Q: The target is the bacterial divalent-cation tolerance protein CutA: MAETNGHCVILTTCPSREEAHRLASLLVRGHLAACVQITEITSCYEWKGEVKTEPEQLLFIKALSDAFGEIERLITENHSYEVPEIVQIPIERGYPPYLRWIDEVTGS

The starting minibinder, 89 residues long, is: GRRRLVLEAPNLRVVARQVDDLAAIAVLLNGRKAFLDMDLDTGEVIHLNYSRMSAAEAARAERIMLAVARRIAREYRRRGGRSSRRRRQ

Computed backbone of the complex, before any changes:
Amino acid sequence: MAETNGHCVILTTCPSREEAHRLASLLVRGHLAACVQITEITSCYEWKGEVKTEPEQLLFIKALSDAFGEIERLITENHSYEVPEIVQIPIERGYPPYLRWIDEVTGS
Amino acid sequence: GRRRLVLEAPNLRVVARQVDDLAAIAVLLNGRKAFLDMDLDTGEVIHLNYSRMSAAEAARAERIMLAVARRIAREYRRRGGRSSRRRRQ
Repeated sequence: MAETNGHCVILTTCPSREEAHRLASLLVRGHLAACVQITEITSCYEWKGEVKTEPEQLLFIKALSDAFGEIERLITENHSYEVPEIVQIPIERGYPPYLRWIDEVTGS
Repeated sequence: GRRRLVLEAPNLRVVARQVDDLAAIAVLLNGRKAFLDMDLDTGEVIHLNYSRMSAAEAARAERIMLAVARRIAREYRRRGGRSSRRRRQ
């Protein structure tokens, strides 16, 4: 059985900086994420038979693994996309003081 | 604290969250979305966005979101947001 109190990075993308910053603010102020890092990316994908290349904002959400369900709900309720990307990557190892900080700011 | 409220009616869903001193309101109206954020300490709307809505739909969504946000703001003040500053620090 994998660890139940692990840490993770949750990825999601937004069409604009405004939306990315809003989602990040909701997650951090709500104590669901300890930190959200945001970077501009270029997304390449096929849609309606055409290959699209578009700028998006990628969010790296640092959180407890057990918070995924609540984070997913917050994102889907506040995301302009109908089907947003929401994927969880477990942190196999991390610097212990940093992981402890995640516990402190999101543990309730 | 964190509080979440869901209101549903035909072709309308409202999800409201109180996140510390912020009210964040999301509306799904006839399949289209709108969002409003209100600073509960000042009562100021600091974010308002709606996508693919007609003017009438946008006005309706805005009225709903403001009504919900203002209700949250009144409850926030009643719980001592202003008179209980220490509990917010």

Where do they meet?

A: The site spans the target's helical residues E18, R22, L26, R29, G30, E70, R73, L74, T76, E77 and N78, plus loop residues L32 and H79 through E82. The binder approaches it mainly with its strands. All structures and outcomes here come from computer prediction, with nothing measured in the laboratory.

Q: What happens with R to W at position 17 and Y to I at position 50?

A: The variant ranks worse, so the starting design stays. In strand 2, R17 touches the target's L74 and forms a salt bridge with its E77, while Y50 in strand 5 has no stable contact. The variant cannot be placed reliably, and neither edit can be singled out.

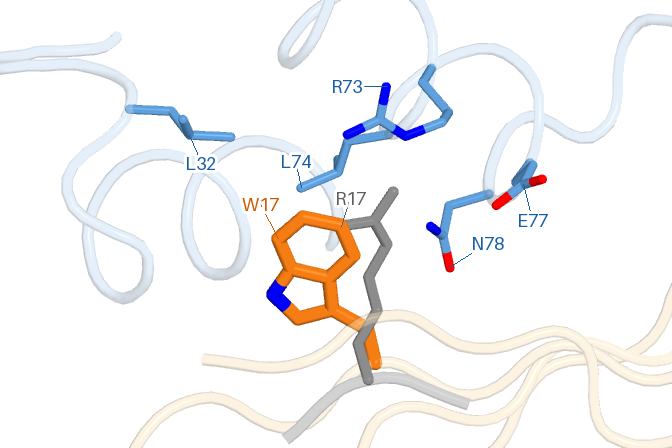
R to W at position 17, with the old side chain gray, the new one orange, and target residues including R73, L74 and E77 blue. Dashes in these pictures mark polar contacts in a single prediction; the text goes by what most predictions agree on, which may be fewer bonds.

Q: And R to E at position 4, with L to Q at position 36?

A: That is predicted to be very damaging, and the binding position becomes uncertain. R4 in strand 1 pairs with the target's E77, which a glutamate might repel. L36 in strand 4 only grazes the target's R22, but losing it could disturb the binder's fold.

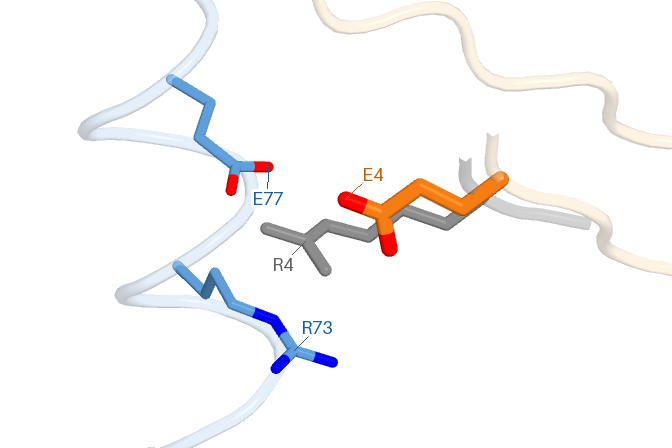
R to E at position 4, overlaid on the earlier pose by the target's R73 and E77.

Q: What about D to N at position 39 and H to F at position 47?

A: The pair is expected to help, and this becomes the best design so far. In strand 5, F47 gives up histidine's contacts with the target's E18 but still leans on its R22, and the binder's V19 gains contact with target G30. An aromatic ring suits arginine's flat, charged end, though position 39 in strand 4 may contribute without any stable contact.

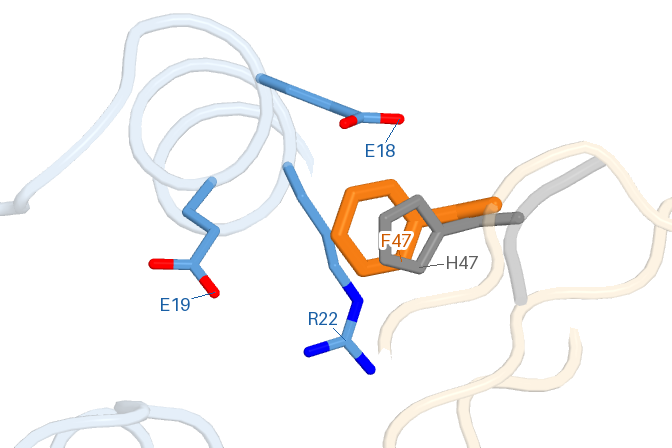
H to F at position 47, near the target's E18, E19 and R22.

Q: How does D to E at position 20 fare?

A: It ranks about the same and is not kept. The longer loop side chain forms a salt bridge with the target's R29, which aspartate only brushes here. However, the binder's R2 and V19 lose contact with target G30, perhaps cancelling the gain.

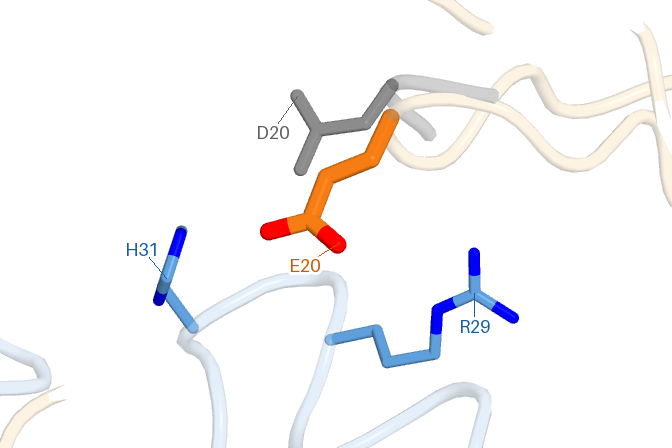
D to E at position 20, near the target's R29 and H31.

Q: Suppose R to W at position 17 comes with R to E at position 52?

A: This variant is superior by the score, and both edits carry forward. Tryptophan lies across the target's E70, R73, L74 and E77, hydrogen-bonding to E77. The binder's R3 also takes over from R4 against R73 and E77. The broad ring plausibly covers this patch better and removes a positive charge beside R73, while loop position 52 has no stable contact either way. The earlier tryptophan variant had a different companion edit and background, so context appears to matter.

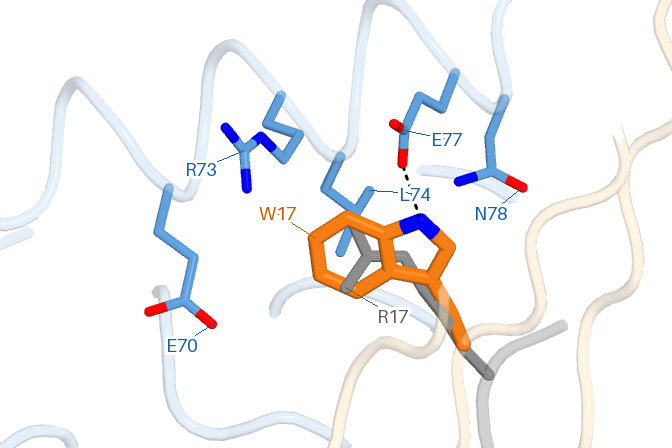
R to W at position 17, among the target's E70, R73, L74, E77 and N78.

Q: What of W to R at position 17 with F to L at position 47?

A: Together they are expected to reduce affinity sharply. R17 regains its salt bridge with the target's E77 but covers less surface, and the binder's R4 replaces R3 again. L47 scarcely reaches the target's R22, whereas F47 in the best design so far rests against both E18 and R22. Either lost ring could be responsible.

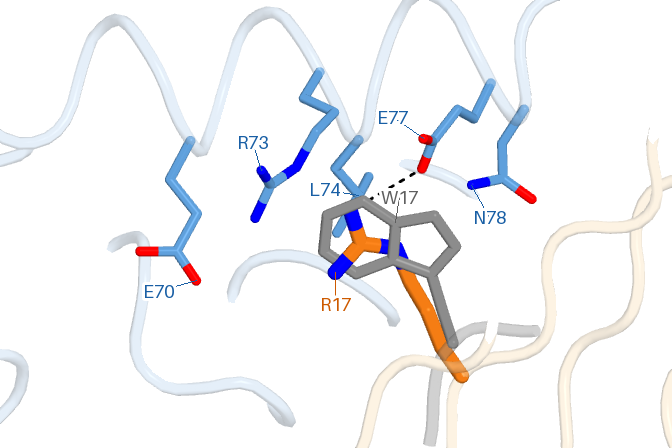
W to R at position 17, facing the target's E70, R73, L74 and E77.

Q: And R to Y at position 3, with F to L at position 47?

A: It ranks far worse, with no dependable placement on the target. Tyrosine cannot reproduce the salt bridge from R3 in strand 1 to target E77. Leucine at 47 is common to this variant and the previous one, which makes it suspect without isolating it.

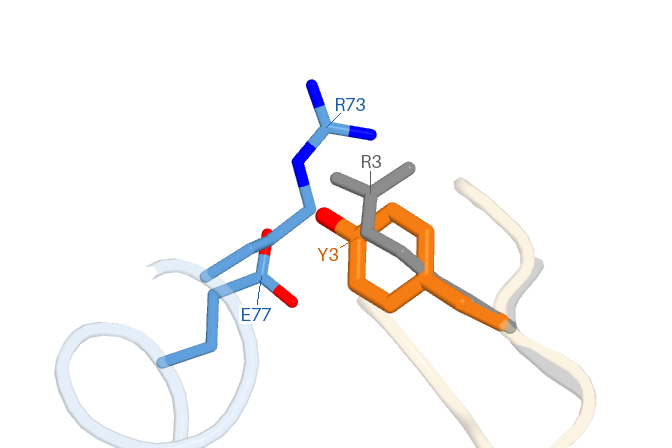
R to Y at position 3, superimposed on the earlier pose by the target's R73 and E77.

Q: What does D to G at position 20 do?

A: It is expected to enhance affinity, giving a new best design so far. D20 has by now formed a salt bridge with the target's R29, and glycine keeps only a faint contact there. The contacts do not explain the gain; perhaps glycine lets the loop turn with less strain.

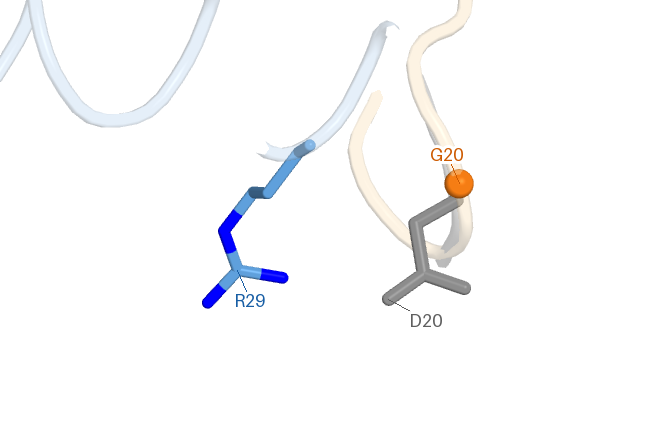
D to G at position 20, beside the target's R29.

Q: How about R to E at position 3 and V to A at position 19?

A: The variant is far inferior by the score. E3 loses arginine's hold on the target's R73 and E77, and A19 in strand 2 hardly reaches the target's L26, R29 and G30, where valine nestles. The binder's W17 also loses packing against target E77, and its F35 against target H79. Charge reversal and poorer filling may both count.

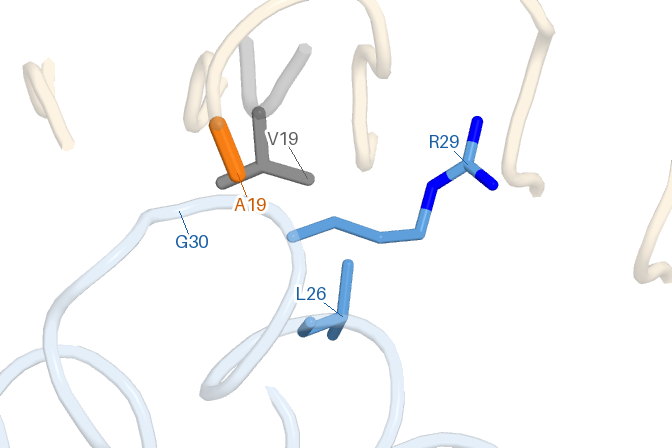
V to A at position 19, opposite the target's L26, R29 and G30.

Q: What comes of A to P at position 24 with F to V at position 35?

A: They are expected to hurt badly, and the complex cannot be modelled with confidence. A24 in strand 3 touches the target's L26, and proline there would remove a backbone hydrogen-bond donor. F35 in strand 4 spans the target's R22, N78, H79 and S80, probably too much for valine to cover.

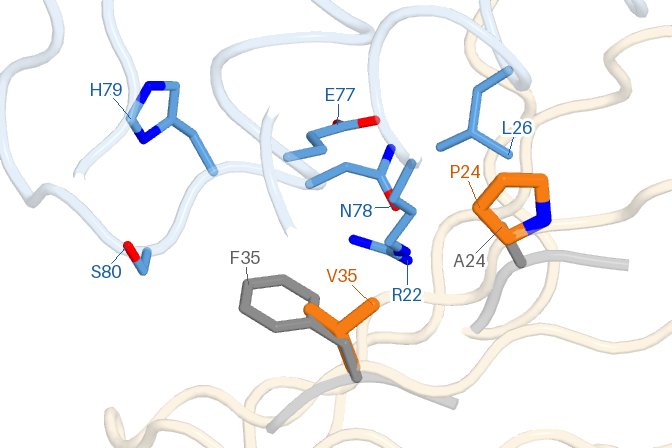
F to V at position 35 and A to P at position 24, on the earlier pose with target residues including R22, L26, N78 and S80.

Q: And L to A at position 22, with L to R at position 28?

A: That is predicted to be advantageous, and both strand 3 edits join the best design so far. The binder's A22 still touches target R29, so leucine's bulk seems unnecessary. Position 28, previously without stable contact, now forms a salt bridge with the target's E82, and the binder's R2 settles against target E70. The new charge pair is a plausible cause, though not isolated.

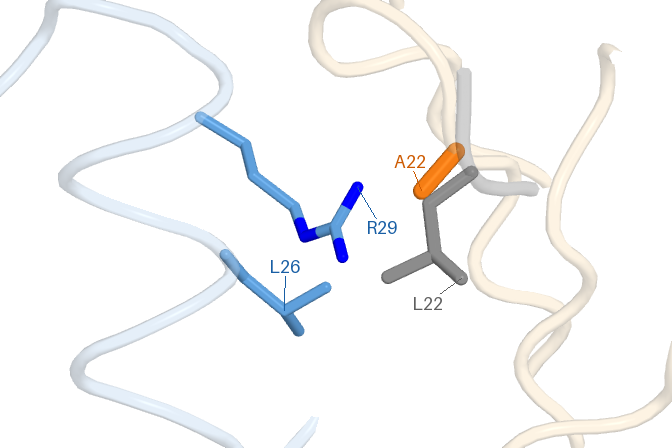
L to A at position 22, near the target's L26 and R29.

Q: What about G to L at position 20 and F to I at position 47?

A: The variant ranks far worse, and its docking is uncertain. Leucine may strain the loop where G20 skims the target's R29 and G30. Isoleucine, meanwhile, offers no flat ring to the target's E18 and R22.

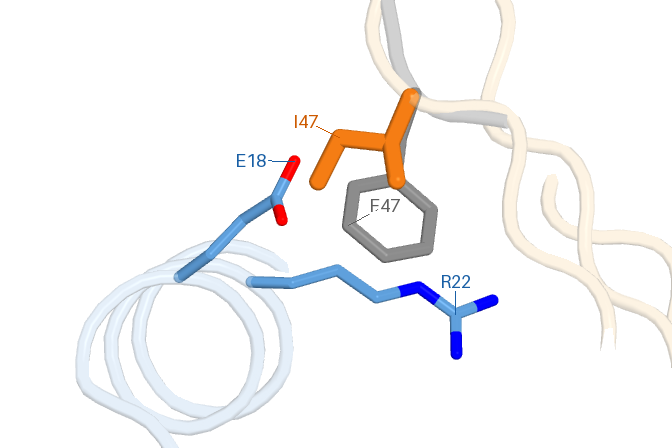
F to I at position 47, overlaid on the earlier pose by the target's E18 and R22.

Q: Take R to H at position 3 with F to D at position 35.

A: A large loss of affinity is predicted, with no trustworthy arrangement of the two chains. Histidine is shorter and mostly neutral, an unlikely substitute in the salt bridge to target E77. Aspartate puts a small, charged group where the ring lies against the target's R22 and N78 through S80.

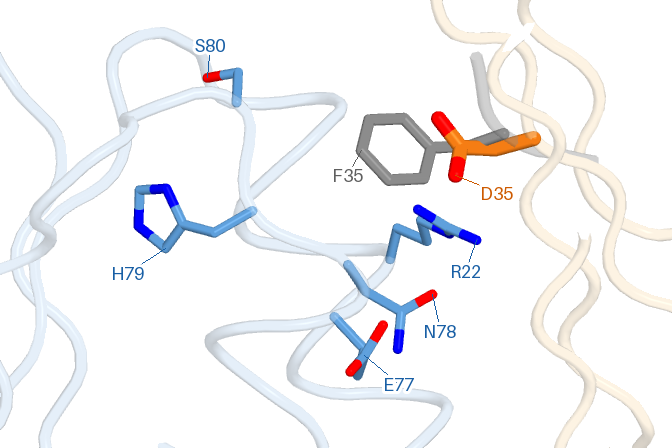
F to D at position 35, near the target's R22, N78, H79 and S80.

Q: How do R to Q at position 2 and R to K at position 3 compare?

A: They are far inferior by the score. Loop residue Q2 keeps the hydrogen bond to the backbone of target G30 but loses the salt bridge with target E70. K3 makes no lasting contact despite its positive charge, suggesting that arginine's shape matters too. Contacts from binder V19 to target G30 and from binder F35 to target H79 also disappear.

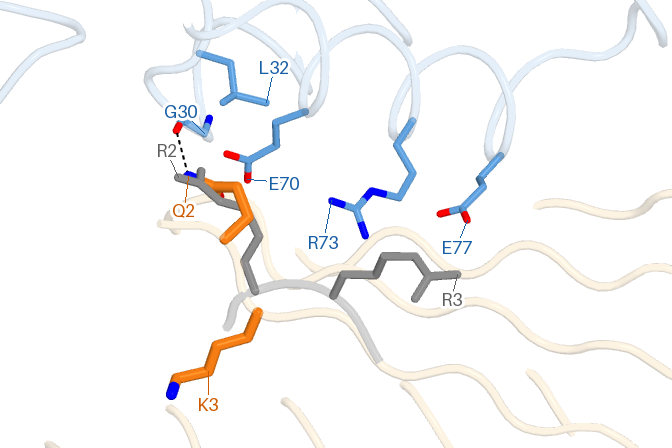
R to Q at position 2 and R to K at position 3, with the target's G30, L32, E70, R73 and E77.

Q: What happens with F to K at position 35?

A: This single edit is predicted to be severely damaging, leaving the binding position unresolved. Lysine removes the ring and brings positive charge near the target's R22. Since the valine and aspartate variants also rank far worse, the lost aromatic surface is the likeliest shared explanation.

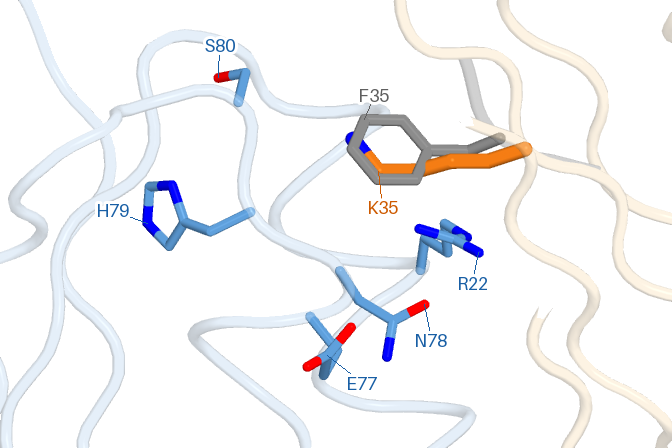
F to K at position 35, set on the earlier pose near the target's R22, N78, H79 and S80.

Q: And R to F at position 13?

A: It is predicted to be tolerated, with about the same ranking, and is not adopted. This strand 2 position trades a salt bridge with the target's E77 for a glancing contact. The bridge seems dispensable, perhaps because the binder's R3 and W17 already engage E77.

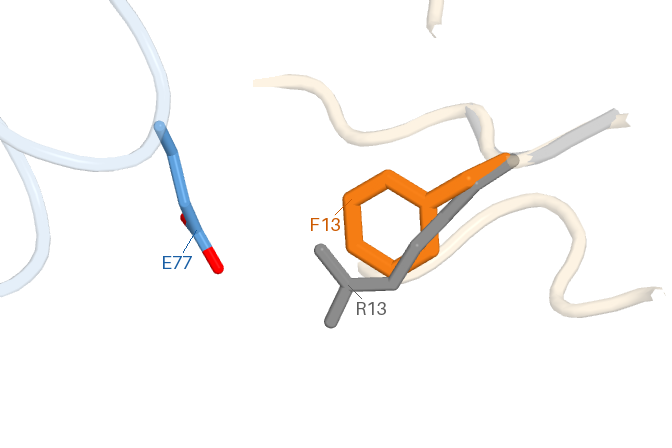
R to F at position 13, beside the target's E77.

Q: What of V to L at position 19 with I to G at position 25?

A: The pair is expected to hurt greatly. L19 reaches the target's L74 but leaves its R29, and the binder's R4 displaces R3 beside target R73, so the larger side chain may shift the fit. Position 25 in strand 3 only grazes target R22 either way, but glycine could destabilize the sheet.

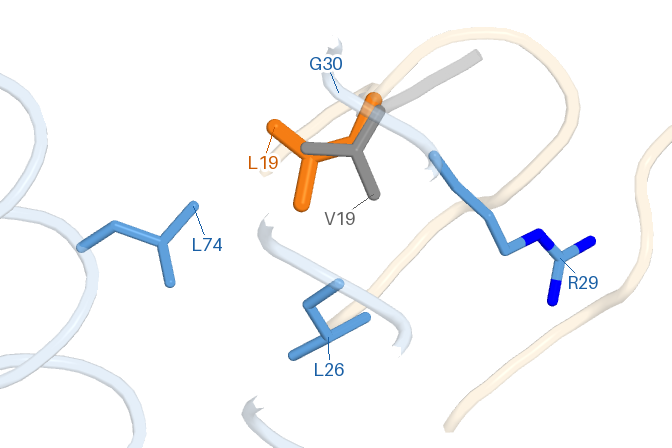
V to L at position 19, among the target's L26, R29, G30 and L74.

Q: How does R to E at position 82 turn out?

A: The ranking is essentially unchanged, and the edit is not kept. This position in the binder's second helix has no stable target contact with either residue, which probably explains why reversing its charge matters so little.

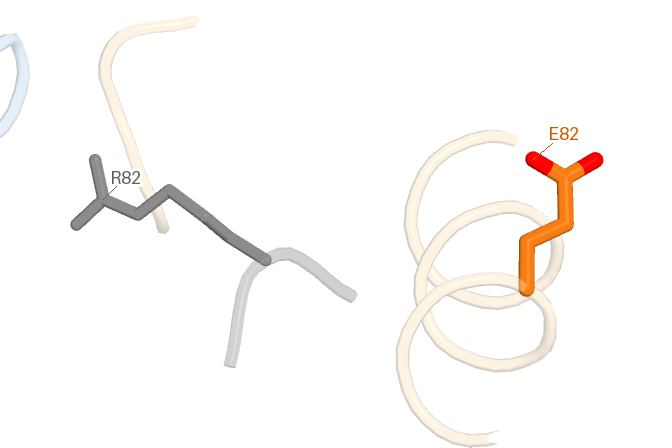
R to E at binder position 82, with the old binder on the new pose and no target residue close enough to draw.

Q: And R to Y at position 13, with G to Q at position 20?

A: That variant is inferior by the score and is set aside. Y13 replaces the salt bridge to target E77 with a hydrogen bond, and Q20 rests against target R29. The binder's R2 loses packing against target E70, as do its R3 and W17 against target E77. Since phenylalanine is tolerated at 13, losing the loop glycine is the likelier cause, though unproven.

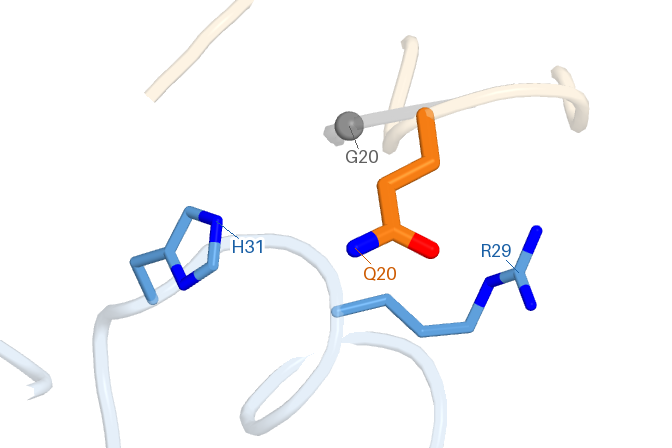
G to Q at position 20, near the target's R29 and H31.

Q: Which design is best overall?

A: The one completed by the edits at positions 22 and 28: GRRRLVLEAPNLRVVAWQVGDAAAIAVRLNGRKAFLDMNLDTGEVIFLNYSEMSAAEAARAERIMLAVARRIAREYRRRGGRSSRRRRQ

It carries R to W at 17, D to G at 20, L to A at 22, L to R at 28, D to N at 39, H to F at 47 and R to E at 52. It ranks far better than the start, and its interface is predicted with confidence.

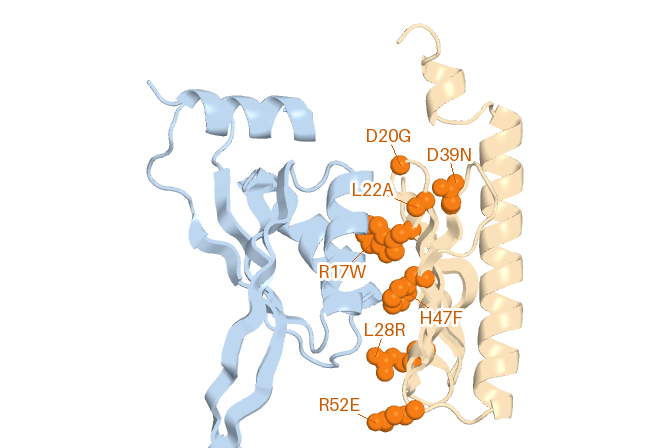
The whole final complex, with the target pale blue, the binder pale orange and side chains that differ from the start as orange spheres.

Q: What does this target want from a binder?

A: The predictions favor aromatic rings against its long polar side chains: W17 across the target's E70, R73, L74 and E77, F35 against its R22 and N78 through S80, and F47 by its E18 and R22. The evidence is most direct for F35. They also favor valine at 19, small residues at 20 and 22, and arginines at 2, 3 and 28 to meet the target's E70, E77 and E82, respectively. The binder's D21 and D37 pair with the target's R29 and R22, and its K33 hydrogen-bonds to the target backbone at H79 and Y81, though no variant tests these three.

The predictions argue against removing the rings, replacing R3, resizing V19, or putting proline at 24 or glycine at 25, although most of that evidence comes from paired edits. Binder positions 13 and 82 appear more forgiving, and an added salt bridge does not by itself guarantee a better ranking.